# Designing a minibinder for a gamma-glutamylcyclotransferase family protein

The target is a gamma-glutamylcyclotransferase family protein from Endopterygota.

Target sequence: MSAKMSGNLIKVFVYGTLKRGEPNHHWLTRPENGHSRFLCEAQTVVKFPLVIGTRYNIPFLLNKPGVGHNVHGEVYEVDDTMFANLDVLEDYPNYYDREIQQIKTENNEHIDCWLYLIKQFPEKLLSKRYLEKYNNSEALPYCESYVDSSKQDMYVQDELNHVKDGTK

Starting binder sequence: FNMTEEQAEELFQRVKKLMERLREEHGKYPPAEEAIEFFNKMMKKAKKMGFTEEDLKLIEKVKRREISELKKKILEE

Here is the predicted structure of the unmutated complex.
């Protein structure tokens, strides 16, 4: 029984690494991050430039409405905890912003969803190829694991020891 | 413990240097989510080491600064 949904529920449209089968999807499924439920595949009603903005194969949705394509993605229903963690992941409101946009579902219904986009970006991104849909690629794939857990634990301990003791 | 703002600034600079070293070793910066996980582990362990809630607030500020700078550097590459 998964009907424990209570409190404020928020619809979020994701178009990049958070989608099912993409490298960061686990952020939406980890219980410690909050609750999320997949609703449907969908696309934006307004066109936006979706570009690969770095050599790290990271997708950026640029705040230039009317340019690019109707962007394909997925709609999730999330609780307040998950929404707050998405804000941290996207570094809202510093680098990425969010707004409510109309999203067209597979049944041609329009629903309002939050989405994240970049408002201030290097102008050079507008010369990149505009995508309808993001998929991770082989050329410079998004890295899922960078430093193993035990080494990360060592770095954490080193920093806390230094703060507390001033030396090793 | 009673972490000072100077100690928080030193933590920021040391983690920033760690990220630059890791970039040199791996050819790329860590993903933002891995950096977030690093700081979440730090705050969890800090509680066990006698850091106060005020100390954790300082570490949280360091975390937010590091993530913002990391994303900026990644975008510039």
């Amino acid at each position: 029984m998964s009907a424990k949904m209570s409190g404020n529920l928020i619809k979020v449209f994701v178009y990049g690494t958070l989608k099912r089968g993409e490298p960061n999807h686990h952020w939406l499924t980890r219980p410690e991050n909050g609750h999320s439920r997949f609703l449907c595949e969908a696309q934006t009603v307004v066109k936006f430039p979706l570009v690969i903005g770095t050599r790290y194969n990271i997708p950026f949705l640029l705040n230039k409405p009317g340019v690019g394509h109707n962007v394909h993605g997925e709609v999730y229903e999330v609780d307040d905890t998950m929404f707050a963690n998405l804000d941290v992941l996207e570094d809202y409101p510093n680098y990425y912003d969010r707004e409510i946009q109309q999203i067209k579902t597979e049944n041609n219904e329009h629903i309002d969803c939050w989405l994240y986009l970049i408002k201030q970006f290097p102008e050079k991104l507008l010369s990149k190829r505009y995508l309808e849909k993001y998929n991770n690629s082989e050329a410079l794939p998004y890295c899922e694991s960078y430093v193993d857990s035990s080494k990360q634990d060592m770095y954490v301990q080193d920093e806390l020891n230094h703060v507390k003791d001033g030396t090793k | 413990f009673n972490m000072t703002e100077e100690q928080a600034e030193e933590l920021f600079q040391r983690v920033k240097k760690l990220m630059e070293r890791l970039r040199e070793e791996h050819g790329k910066y860590p993903p933002a989510e891995e950096a977030i996980e690093f700081f979440n582990k730090m705050m969890k362990k800090a509680k066990k080491m006698g850091f106060t809630e005020e100390d954790l607030k300082l570490i949280e500020k360091v975390k937010r600064r590091e993530i913002s700078e990391l994303k900026k550097k990644i975008l510039e590459e």

All structures and binding effects described here are computed predictions, not laboratory measurements.

## Round 1

What is the binding outcome of F1->M with K28->Y in the binder?

Prediction: A reduction, so the starting design remains the reference, the best design so far.

M1 keeps phenylalanine's contacts with target V163 and K164. Loop residue Y28 still meets target Y56, but trades C143 for R55 and closer contact with Y146. Binder G27 loses its backbone hydrogen bond to target R55, suggesting a disturbed loop, though neither substitution is tested alone.

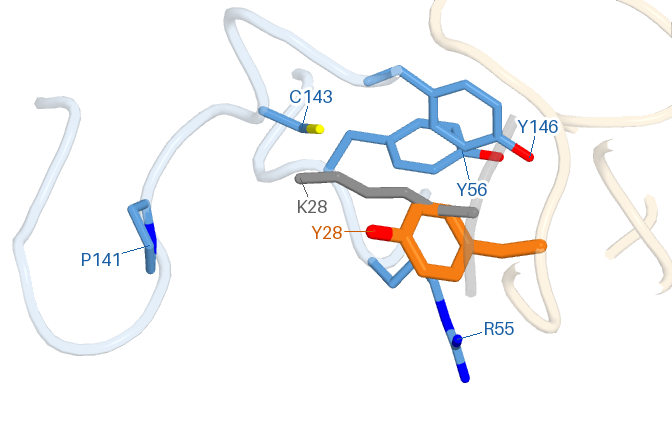
K28->Y near target R55, Y56, C143 and Y146, with the old side chain gray, the new one orange and target residues blue. Throughout, dashed lines are the polar contacts of just the one model drawn; some don't hold up in repeat predictions, and the text doesn't count them.

## Round 2

What do F1->M and E33->D do to affinity?

Prediction: They reduce it sharply, and the reference stands.

The model cannot place this binder reliably. In the reference, E33 in helix 2 hydrogen-bonds to target N24 and Y142 and rests against W27. Aspartate is one carbon shorter and may not reach, though the accompanying F1->M could contribute.

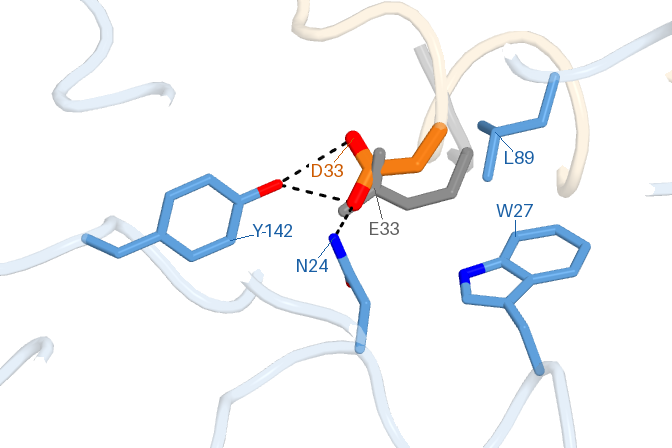
E33->D near target N24, W27 and Y142.

## Round 3

Is binding increased, decreased or unchanged by H26->E?

Prediction: Greatly decreased, so the substitution is dropped.

Binder H26, at the end of helix 1, lies against target Y146. With glutamate, no dependable complex emerges. A flat ring probably suits that tyrosine better than a flexible, charged side chain.

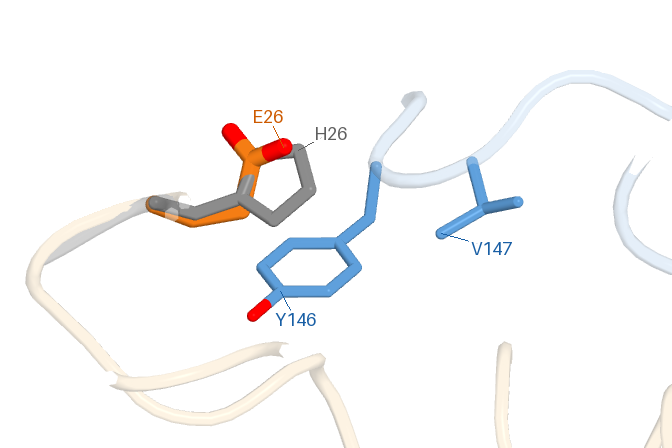
H26->E overlaid on the reference pose, beside target Y146 and V147.

## Round 4

Before Y29->F goes on an order sheet, does it hurt binding?

Prediction: Yes, badly. The reference is kept.

Binder loop residue Y29 rests against target Y56 and hydrogen-bonds to it through the backbone. F29 loses both interactions and only grazes target Y146. The missing hydroxyl was not making that bond, so the effect is probably indirect, perhaps a shift in the loop.

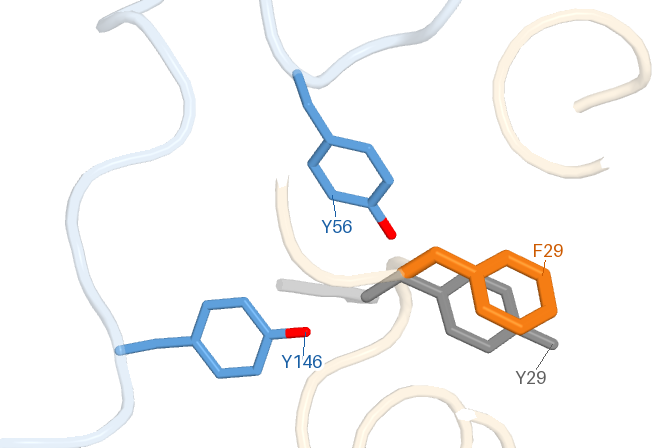
Y29->F near target Y56 and Y146.

## Round 5

How does binding fare with L11->F and I67->P?

Prediction: A large reduction, and neither is kept.

Binder L11 in helix 1 fits against target E159 and V163, while I67 in helix 3 just brushes target D91. The variant's placement is uncertain. Phenylalanine could crowd its neighbors, and proline, lacking a backbone NH, could break the helix. Either might be responsible.

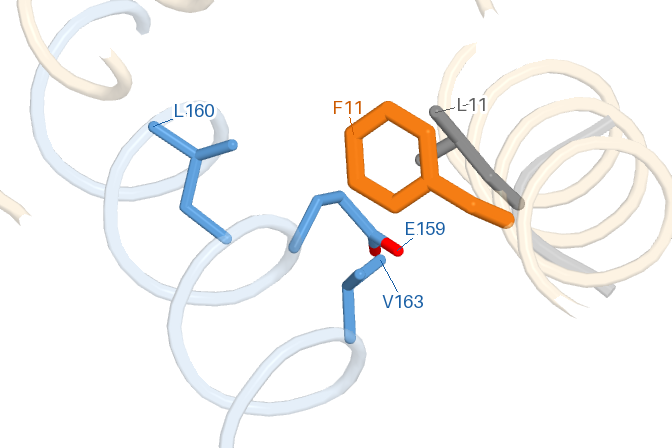
L11->F overlaid on the reference pose, near target E159, L160 and V163.

## Round 6

What does R14->K do to affinity for the target?

Prediction: It reduces it, and arginine stays.

Binder R14 in helix 1 lies along target E159 and H162 and forms a salt bridge with E159. Lysine still touches both but loses the bridge. Positive charge alone seems insufficient here, and arginine's longer reach and broad guanidinium group probably matter.

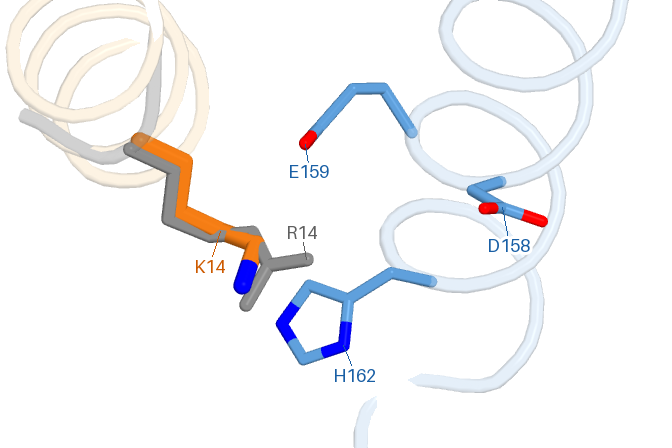
R14->K near target D158, E159 and H162.

## Round 7

Does E37->M increase binding, decrease it or leave it unchanged?

Prediction: It decreases it greatly, so the reference holds.

Binder E37 in helix 2 has only glancing contact with target R30 and Q152, and methionine retains just the latter. Elsewhere, binder E33 and I36 lose target W27, and binder Y29 slips off target Y56. Removing a negative charge near R30 may unsettle this patch, although the residue's own faint contacts hardly explain so large a drop.

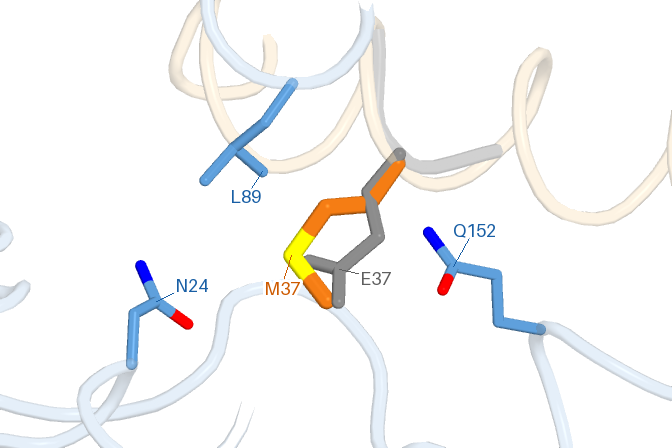
E37->M near target N24, L89 and Q152, with the old binder overlaid on the new pose.

## Round 8

Would ordering P31->F mean giving up some binding?

Prediction: Yes, binding suffers, and the substitution is set aside.

Binder loop residue P31 nestles against target Y142, C143 and Y146. Phenylalanine leaves that patch for target Y56 and I58, while binder K28 loses Y56 and binder G27 loses its hydrogen bond to target R55. The ring may be too bulky for the original site.

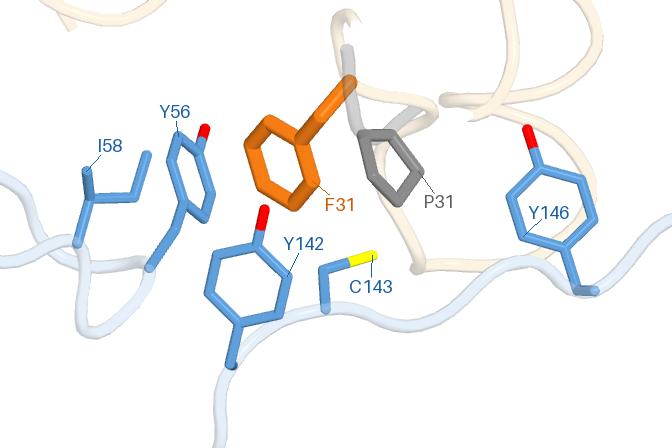
P31->F among target Y56, I58, Y142, C143 and Y146.

## Round 9

What is the binding outcome of L75->Q?

Prediction: A steep reduction, so leucine remains.

Binder L75 in helix 3 sits against target F60 and P122, and the glutamine variant has no trustworthy binding arrangement. This nonpolar surface probably cannot repay the cost of stripping water from an amide.

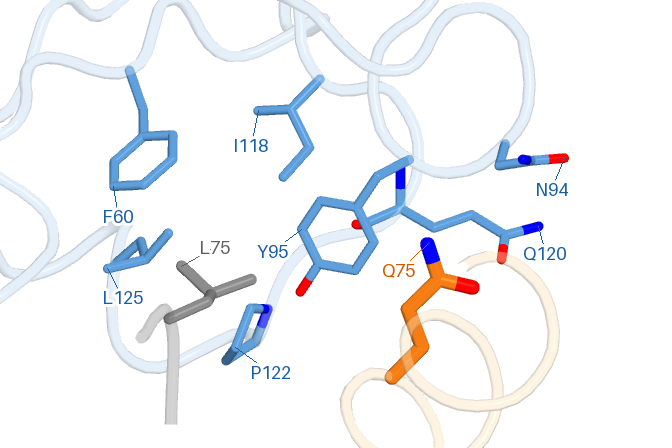
L75->Q overlaid on the reference pose, near target F60, Y95, I118 and P122.

## Round 10

What happens to affinity with L18->M and E77->A?

Prediction: It falls sharply, and both are discarded.

Binder L18 in helix 1 touches target Y155. The binder's terminal E77 forms a salt bridge with target R55 and a hydrogen bond with Y56. The model finds no convincing complex for the variant. Alanine's side chain can make neither polar interaction, a plausible cause, but methionine's share is unknown.

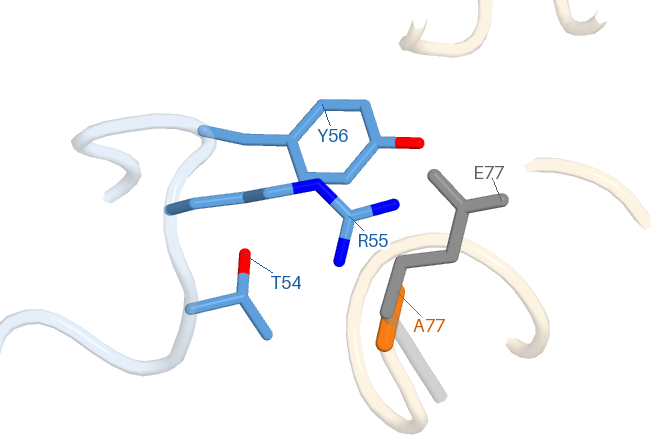
E77->A near target T54, R55 and Y56.

## Round 11

Should binding with H26->V be classed as increased, decreased or unchanged?

Prediction: Strongly decreased, leaving the reference in place.

As with glutamate, the binder cannot be positioned with confidence. Neither a charged nor a small hydrophobic replacement works, which supports the inference that histidine's ring matters against target Y146.

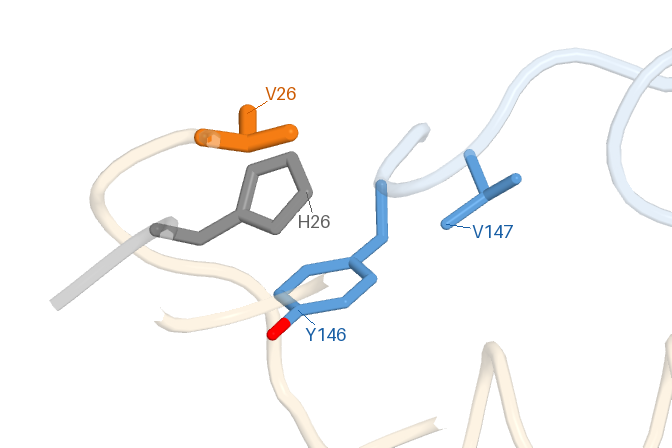
H26->V overlaid on the reference pose, beside target Y146 and V147.

## Round 12

Before anyone orders E34->G with A46->F, does the pair hurt binding?

Prediction: Yes, severely, so neither carries forward.

In helix 2, binder E34 hydrogen-bonds to the backbone of target Y146 and V147, and binder A46 touches target L160. The variant yields no reliable complex. Glycine removes the bonding side chain and tends to loosen helices, while phenylalanine may overfill alanine's space. Their effects cannot be separated.

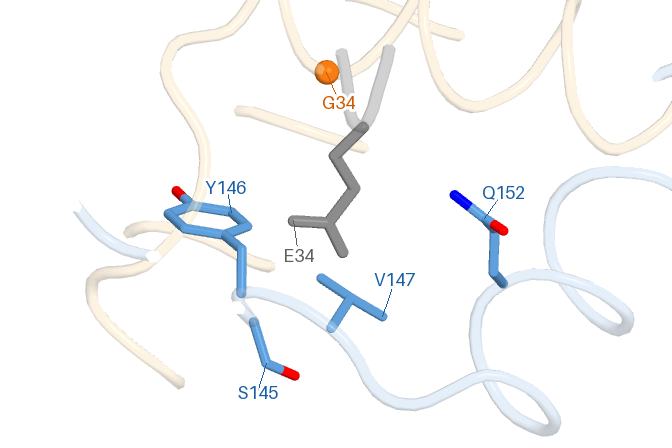
E34->G overlaid on the reference pose, near target S145, Y146, V147 and Q152.

## Round 13

How does binding turn out with F38->Y and M49->F?

Prediction: Much weaker, and the reference is unchanged.

Both binder positions are in helix 2. F38 presses against target Q152, Y155 and V156, and M49 against target L160. How the variant would dock is unresolved. An added hydroxyl might be buried without a partner, or a rigid ring might fit less well than flexible methionine.

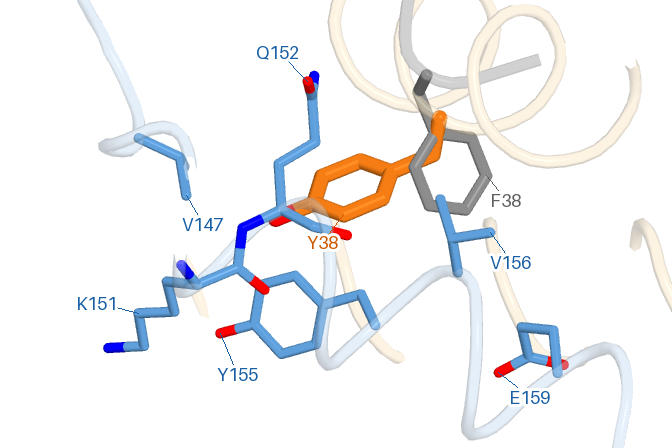
F38->Y overlaid on the reference pose, near target Q152, Y155, V156 and E159.

## Round 14

What does R14->I do to affinity?

Prediction: It reduces it drastically, so R14 is retained.

The model settles on no credible placement. Isoleucine is short and uncharged, so it cannot form arginine's salt bridge with target E159. Lysine's milder loss in round 6 suggests that length and charge both help.

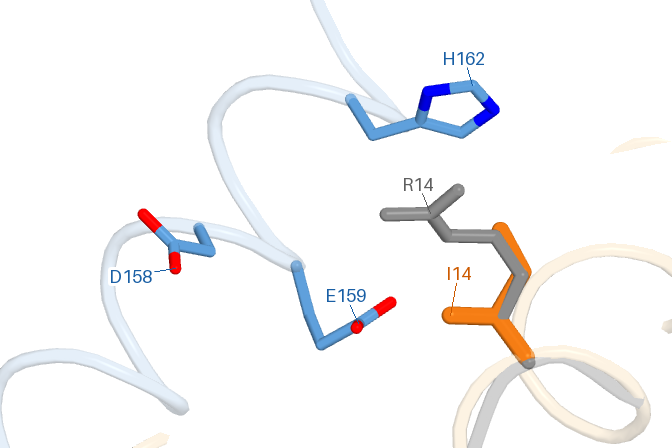
R14->I overlaid on the reference pose, near target D158, E159 and H162.

## Round 15

Is binding increased, decreased or unchanged by Y29->W with P31->L?

Prediction: Increased. This design becomes the reference.

In the binder loop, W29 keeps the backbone hydrogen bond to target Y56, though not tyrosine's close fit against it. L31 gives up target Y146 but, unlike phenylalanine, stays with Y142 and C143. Binder E34 loses its side-chain fit against target Y146 and gains a hydrogen bond to S145, while binder I67 settles against target D91. The loop may seat the binder better, but neither substitution can be credited alone.

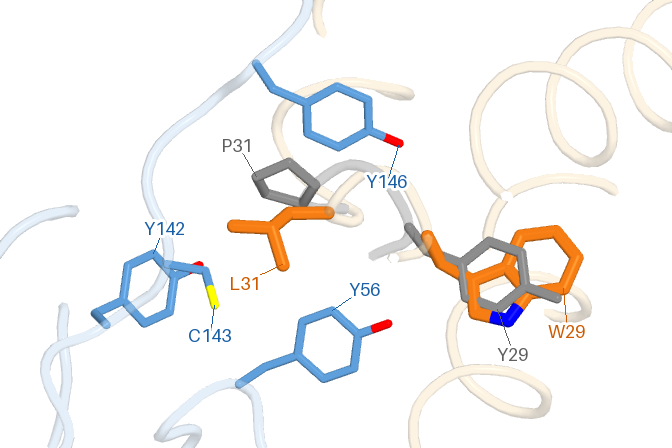
Y29->W and P31->L near target Y56, Y142, C143 and Y146.

## Round 16

If F1->L and P30->Q are added to the order, does binding suffer?

Prediction: Yes, heavily. The round 15 design remains the reference.

At the binder's N-terminus, L1 keeps target K164 but exchanges V163 for T167. Binder P30 rests against target Y146, whereas Q30 finds no lasting partner. Binder G27 also loses its hydrogen bond to target R55. Proline may brace the loop, though the change at position 1 could share the blame.

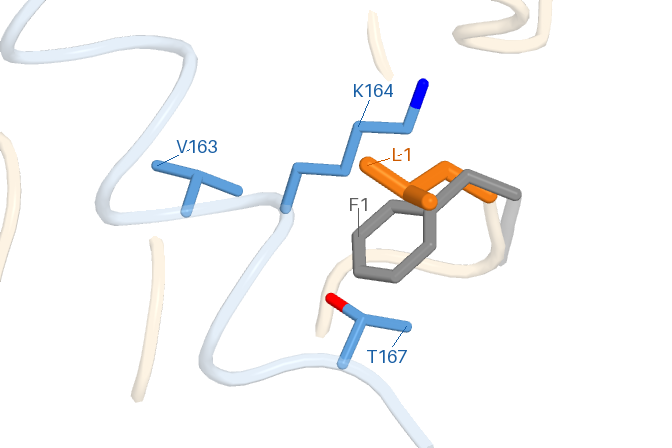
F1->L near target V163, K164 and T167.

## Round 17

What is the binding outcome of L18->Y?

Prediction: An improvement, and the substitution joins the reference.

Like leucine, binder Y18 in helix 1 meets target Y155, and its aromatic ring may offer a better matching surface. Binder R14 gains a backbone hydrogen bond with Y155, and binder K41 and E77 draw closer to target D153 and R55, respectively. Binder L11 and M42 lose target E159, so the gain may reflect a wider adjustment.

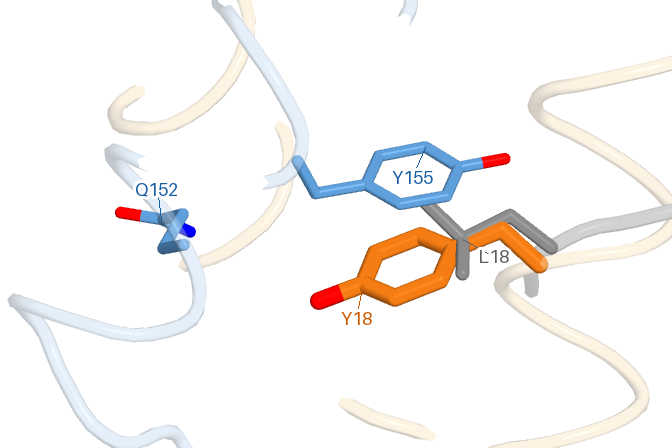
L18->Y near target Q152 and Y155.

## The final design

The best design overall carries L18->Y, Y29->W and P31->L. It is predicted to bind far better than the starting design, with a confidently modelled interface.

Final binder sequence: FNMTEEQAEELFQRVKKYMERLREEHGKWPLAEEAIEFFNKMMKKAKKMGFTEEDLKLIEKVKRREISELKKKILEE

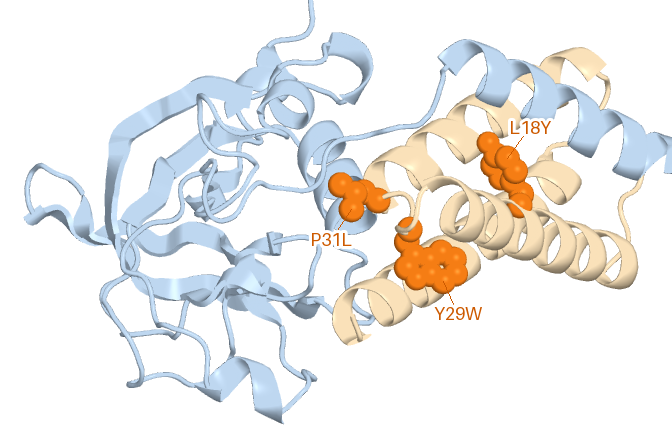
The final complex, with the target pale blue, the binder pale orange and side chains that differ from the start as orange spheres.

## What this target wants from a binder

Along the target helix from Y155 to K164, the predictions favor tyrosine at binder position 18 against Y155 and arginine at 14 to pair with E159. Binder L11, F38, M42, A46 and F51 supply nonpolar cover here, although any changes to them were tested only in pairs.

Around target Y56, Y142, C143 and Y146, they favor histidine at binder position 26 and the combination of W29 and L31, with K28 and P30 retained. At binder position 75, they favor hydrophobic leucine against target F60 and P122.

The final model also keeps binder glutamates with specific target partners: E33 with N24 and Y142, E34 with S145, E37 with R30, and E77 with R55 and Y56. Only E37 was replaced alone, so its evidence is the most direct.

The predictions argue against replacing binder R14, H26 or E37 with the residues tried, putting phenylalanine at 29 or 31, or placing a polar side chain at 75. Even conservative swaps, such as arginine to lysine, can cost predicted binding on this surface.